# Fitting a minibinder to an archaeal helix-turn-helix protein

The surface this binder is modelled to cover is mostly helical, with a few loop residues, and mixes charged side chains with small nonpolar patches. It belongs to an HTH cro/C1-type domain-containing protein from Archaea.

The target sequence is: MQMLCEKLAKFSIPAVRIAVSDTLYGNYKFSQETIASKLGVAQPAVYKYLRGKYSERVSMVTNFIKSNGIHEPIAKAIISGSDTLKVQEMIERLASSRKVSAYCNSLIKSGK

We begin with this helical minibinder of 93 residues: SRKKIKRLIPELQEFINDFYKKYQEELKNEKFEELFDSLVDALDDLRFLSSKESVKKRVKEARKEFKKNYSGKLSKEIDELFDYFEEIIELLQ

In silico complex, binder last:
Amino acid sequence: MQMLCEKLAKFSIPAVRIAVSDTLYGNYKFSQETIASKLGVAQPAVYKYLRGKYSERVSMVTNFIKSNGIHEPIAKAIISGSDTLKVQEMIERLASSRKVSAYCNSLIKSGK
Amino acid sequence: SRKKIKRLIPELQEFINDFYKKYQEELKNEKFEELFDSLVDALDDLRFLSSKESVKKRVKEARKEFKKNYSGKLSKEIDELFDYFEEIIELLQ
Repeated sequence: MQMLCEKLAKFSIPAVRIAVSDTLYGNYKFSQETIASKLGVAQPAVYKYLRGKYSERVSMVTNFIKSNGIHEPIAKAIISGSDTLKVQEMIERLASSRKVSAYCNSLIKSGK
Repeated sequence: SRKKIKRLIPELQEFINDFYKKYQEELKNEKFEELFDSLVDALDDLRFLSSKESVKKRVKEARKEFKKNYSGKLSKEIDELFDYFEEIIELLQ
């Protein structure tokens, strides 16, 4: 279980961060520096997220998250002023949720 | 050692942020940007407590490529950044 959780976190946490970053940048016009601060990540990580510099598997999980609106509560929390620790807890919870985990597992089983 | 790693990661993140701000002109070079991207990935690997071997391998390859392509003051500051990474890696199990 721990090894599987680490594998899922390698794809699902970045995927949630990317989806949230895309929403904040594209829809709410947040600067990359502000997004990094709100997410608690290094500034160049957000630059990578917005330029699409990530694996095909991360991209597929990101598209799943966006299509299902899974990231929207996190974006709303950030806009409402939730602190960085609360935001990080939300990301971890949603990234490890049953819905996201099931999708990630299906990708792993299909060899993608 | 997990508690100590959690204390050191924010320091490394700030070092990376400072380096990123300082070397904006150098980041316009595609090769430099690619090498720097690998460091950002290594930081994420540390956060997820990936295996010591996989993180060490990524950092070692990045350090080799930086050393091959850059020298002088920039190379010295890059070496300090890699020393930070290696300190944290030695604390992994």

Every structure and binding outcome here is computed, and none has been measured. Each trial mutates the best design so far and is compared with it. At first that is the starting design, which has no reliable predicted placement on the target.

## 1. Y20R

Binder Tyr20, in helix 1, has no known target partner. What's Y20R likely to do to binding? Likely diminish it. A flexible, positive side chain replaces an aromatic ring, but the binder remains unplaced, so no contact explains the decline.

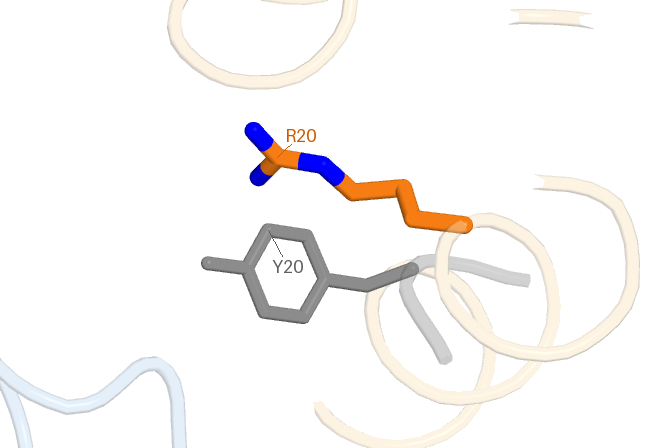
Y20R is shown with the old binder laid onto the new pose, the old side chain gray and the new orange; target residues, blue in close-ups, are too distant to appear. These views use one predicted model apiece and draw its polar contacts as dashes; the text counts only contacts that most of the models share.

## 2. N17M

Is N17M, which replaces the polar Asn17 of binder helix 1, expected to increase affinity for the target? No; a decrease is expected. Methionine trades a hydrogen-bonding amide for a longer, greasy chain, and no dependable interface emerges.

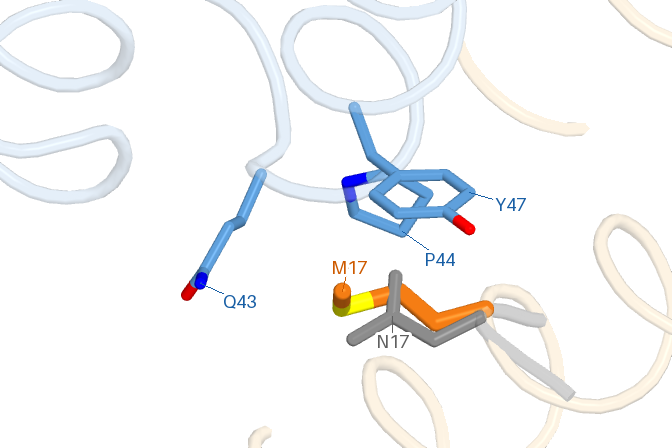
N17M is shown with target Gln43, Pro44 and Tyr47, the old binder overlaid on the new pose.

## 3. K21F

Binder Lys21 lies a turn further along helix 1. Does K21F cost us anything in binding? Yes, some predicted binding is lost. The mutation removes a charge and adds a ring, but the placement is too uncertain to say which matters.

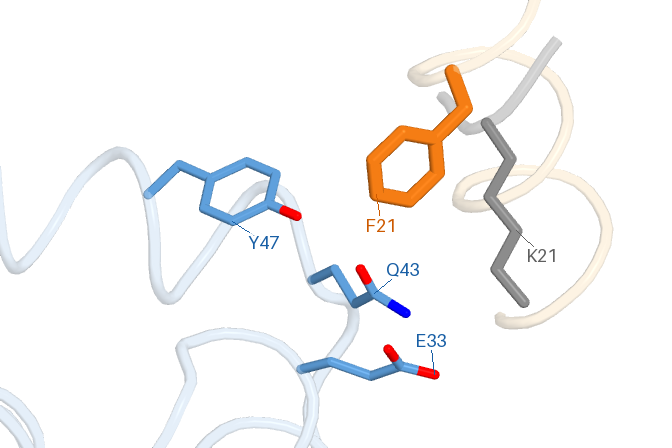
K21F is shown with target Glu33, Gln43 and Tyr47.

## 4. Q13L and D44R

Q13L makes binder Gln13 in helix 1 nonpolar, while D44R reverses the charge of Asp44 in helix 3. What's the pair likely to do to binding? Likely weaken it. There are no trustworthy contacts to inspect, and neither mutation can be blamed alone.

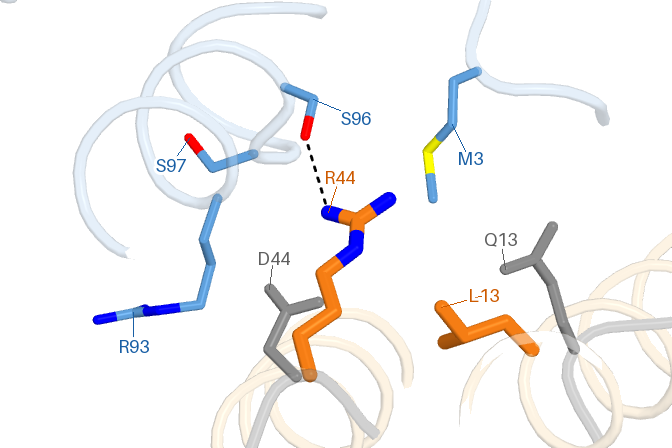
D44R and Q13L are shown with target Met3, Arg93, Ser96 and Ser97, the old binder overlaid on the new pose.

## 5. Q13F

Should we expect higher affinity from Q13F, which gives binder position 13 an aromatic ring? No; lower affinity is expected. The added hydrophobic surface does not settle the binder on a site.

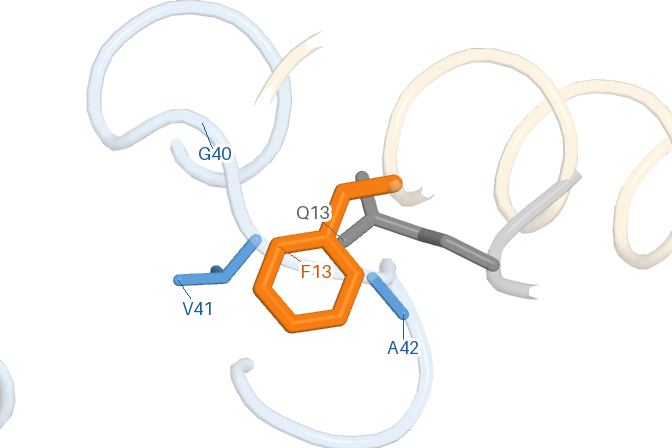
Q13F is shown with target Gly40, Val41 and Ala42.

## 6. N17V and F36M

N17V puts a branched, nonpolar residue in binder helix 1, and F36M swaps a ring for a flexible chain in helix 3. Is there a price in binding? Yes, predicted binding falls. Valine suits helices only modestly, but without a credible interface the cause stays open.

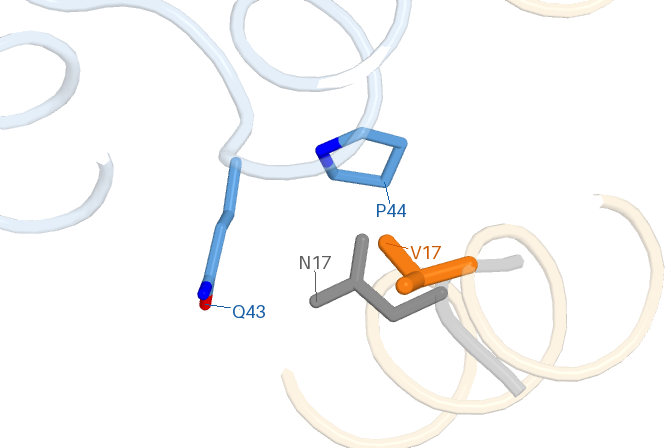
N17V is shown with target Gln43 and Pro44, the old binder overlaid on the new pose.

## 7. Q13M and S50Q

Q13M replaces the amide of binder Gln13 with a thioether, and S50Q lengthens a polar loop residue. How is binding likely to respond? It likely weakens. The binder's position is still doubtful, so contacts offer no explanation.

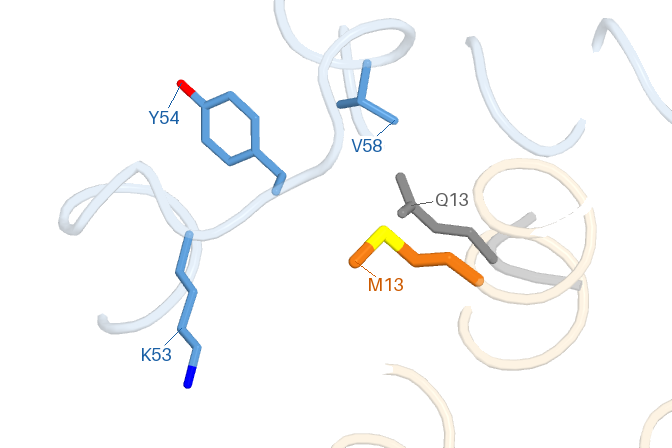
Q13M is shown with target Lys53, Tyr54 and Val58, the old binder overlaid on the new pose.

## 8. N17L and E34D

N17L makes binder position 17 hydrophobic, and E34D shortens an acid in helix 3. Is affinity expected to rise? No; it is expected to drop, with the binder still unplaced. No design with a nonpolar replacement for Asn17 has helped, though only N17M tests one alone.

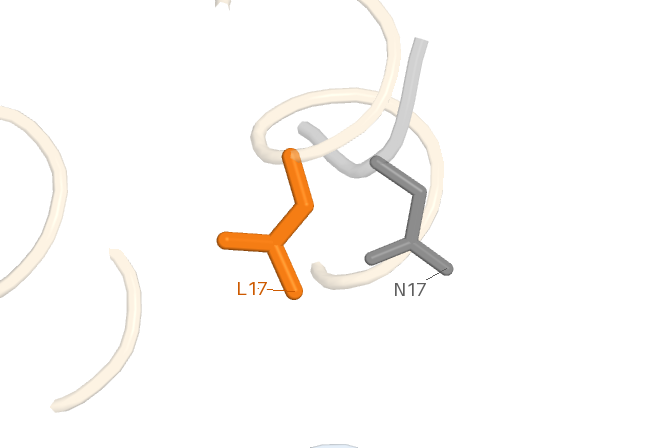
N17L is shown with the old binder overlaid on the new pose and no target residue near enough to draw.

## 9. Q13Y

Does Q13Y, which gives binder position 13 a ring with a polar tip, cost us binding? Yes, a loss is predicted. Like phenylalanine here, tyrosine yields no convincing placement, and the starting design remains the best design so far.

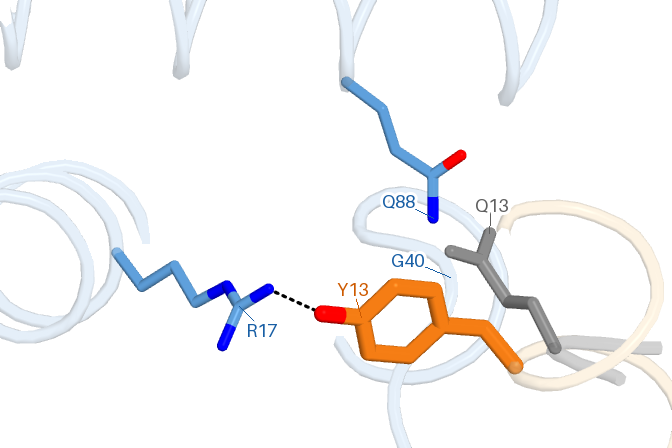
Q13Y is shown with target Arg17, Gly40 and Gln88, the old binder overlaid on the new pose.

## 10. F48Y

Binder Phe48, in helix 3, has no known target partner. What's F48Y, which adds a hydroxyl, likely to do to binding? Likely enhance it greatly.

The binder now has a well-defined placement. Its Tyr48 rests against target Ile13 and Glu92 and hydrogen-bonds to target Arg17 and Glu92. A hydroxyl can both donate and accept hydrogen bonds, so it plausibly ties the ring to one spot as phenylalanine cannot. We carry F48Y forward.

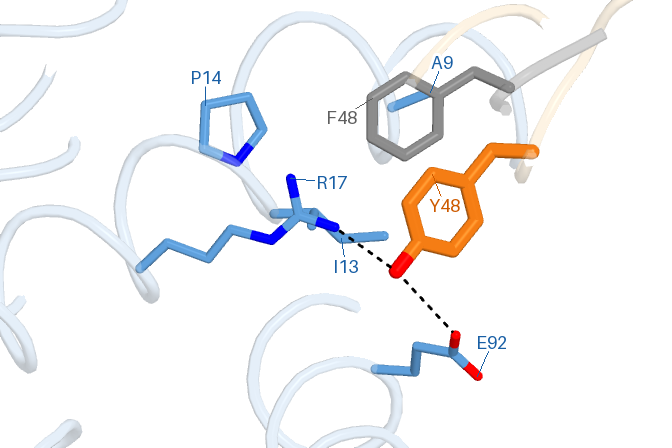
F48Y is shown with target Ala9, Ile13, Pro14, Arg17 and Glu92.

## 11. R47N

Binder Arg47, in helix 3, hydrogen-bonds to the backbone of target Gly40 and sits near another positive charge, target Arg17. Is R47N expected to increase affinity? No; a large decrease is expected.

Asn47 only grazes target Arg17, and the backbone bond is gone. Binder Tyr20 also loses touch with target Gln43, and binder Glu33 loses its packing and hydrogen bond with target Tyr47. Arginine's reach to the backbone seems to outweigh any repulsion, perhaps by steadying the whole binder.

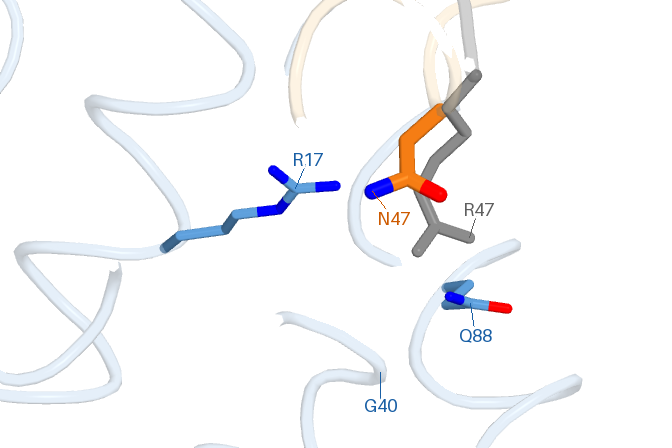
R47N is shown with target Arg17, Gly40 and Gln88.

## 12. L27D and D37E

Binder Leu27, in helix 2, has no consistent target contact. Binder Asp37, in helix 3, lies against target Lys48 and forms a salt bridge with target Arg51. Do L27D and D37E cost us anything? Yes, a great deal of predicted binding is lost.

Glu37 still touches target Lys48 but lacks the salt bridge, and binder Glu33 loses its hydrogen bond to target Tyr47. The longer acid may fit poorly, or a charge at position 27 may disturb the binder's own packing. This trial cannot separate the two.

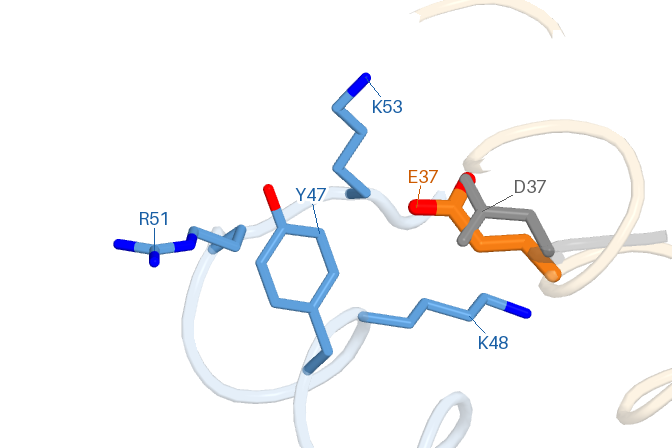
D37E is shown with target Tyr47, Lys48, Arg51 and Lys53.

## 13. K6A and Y20G

In binder helix 1, Lys6 has no lasting target partner, while Tyr20 lies across target Gln43, Pro44 and Tyr47. What are K6A and Y20G likely to do to binding? Likely diminish it sharply.

The binder can no longer be placed reliably. Glycine removes the ring and tends to loosen helices, making Y20G the likelier cause, although it is not tested alone.

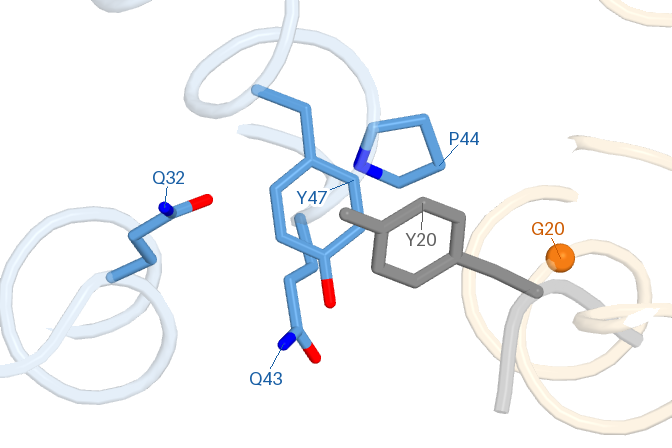
Y20G is shown with target Gln32, Gln43, Pro44 and Tyr47.

## 14. Y20F

Y20F removes the hydroxyl from binder Tyr20, which meets target Gln43, Pro44 and Tyr47. Is affinity expected to increase? Yes, an increase is expected.

Phe20 touches the same residues, so the contacts alone don't explain the gain. Perhaps the ring does the useful work, while the hydroxyl gives up water without finding a good partner. Y20F joins F48Y in the best design so far.

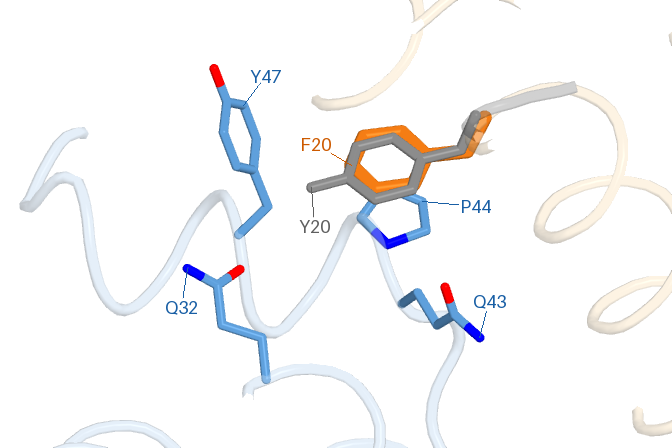
Y20F is shown with target Gln32, Gln43, Pro44 and Tyr47.

## 15. K6R and D37H

Binder Lys6 still lacks a regular partner, and binder Asp37 touches target Lys48 and pairs with target Arg51. Do K6R and D37H cost us binding? No, they gain predicted binding.

Arg6 forms a salt bridge with target Glu92. His37 gives up the bridge to target Arg51 and nestles against target Lys48 and Lys53. Binder Leu49, in a loop, now meets target Cys5, Glu6 and Ala9, although the hydrogen bonds from binder Glu33 to target Tyr47 and from binder Tyr48 to target Arg17 disappear. The new charge pair and broader packing probably outweigh these losses. Neither mutation earns the credit alone, and we keep both.

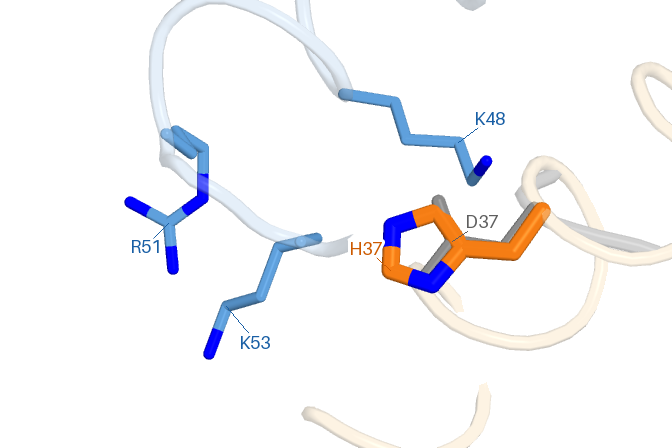
D37H is shown with target Lys48, Arg51 and Lys53.

## 16. F20Y

Binder Phe20 covers target Gln43, Pro44 and Tyr47. With Arg6 and His37 now in the binder, what's F20Y likely to do to binding? Likely diminish it greatly.

Tyr20 keeps target Gln43 and Pro44 but loses target Tyr47, as do binder Leu27 and Glu33. The bridge from binder Arg6 to target Glu92 also breaks. The hydroxyl may unsettle the packing around target Tyr47 and shift the binder. The preference matches trial 14 but is stronger, suggesting that it depends on the rest of the interface.

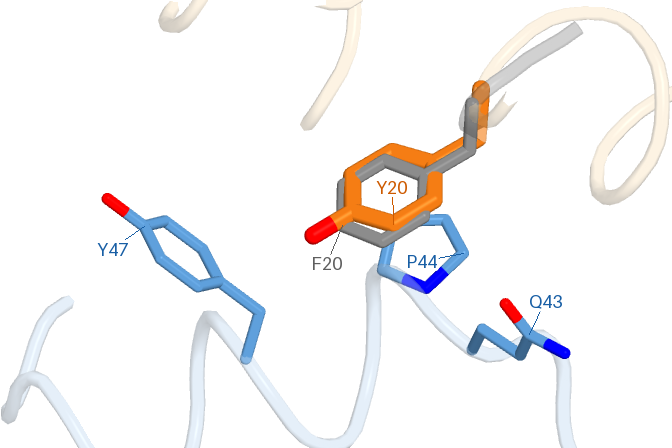
F20Y is shown with target Gln43, Pro44 and Tyr47.

## What this target wants from a binder

The best design overall comes from trial 15. It carries K6R, Y20F, D37H and F48Y, has a confidently modelled interface, and is predicted to bind far better than the start.

Its sequence is: SRKKIRRLIPELQEFINDFFKKYQEELKNEKFEELFHSLVDALDDLRYLSSKESVKKRVKEARKEFKKNYSGKLSKEIDELFDYFEEIIELLQ

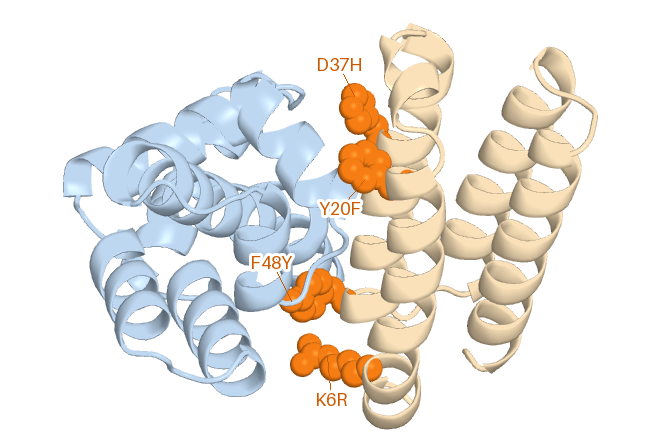
The whole final complex is shown with the target pale blue, the binder pale orange and the side chains that differ from the start as orange spheres.

The predictions favor different aromatic residues at two binder positions. Position 48 wants tyrosine, with its ring on target Ile13 and its hydroxyl bonded to target Glu92. Position 20 wants phenylalanine, a plain ring against target Gln43, Pro44 and Tyr47. They also favor keeping binder Arg47 to reach the backbone of target Gly40, and adding Arg6 and His37 as a pair.

Polar residues support these positions in the final model. Binder Gln13 and Asn17 hydrogen-bond to the target backbone at Gly40 and Gln43. Binder Lys21, Glu33, Asp41 and Asp44 form salt bridges with target Glu33, Arg51, Lys48 and Arg17, respectively. Nonpolar binder residues Ile16, Phe36 and Val40 gather around target Pro44.

The predictions argue against shortening binder Arg47 to asparagine, removing the ring or restoring the hydroxyl at position 20, and combining L27D with D37E. They give no support to hydrophobic replacements at binder positions 13, 17 and 21, though those are tested only in designs with no settled placement.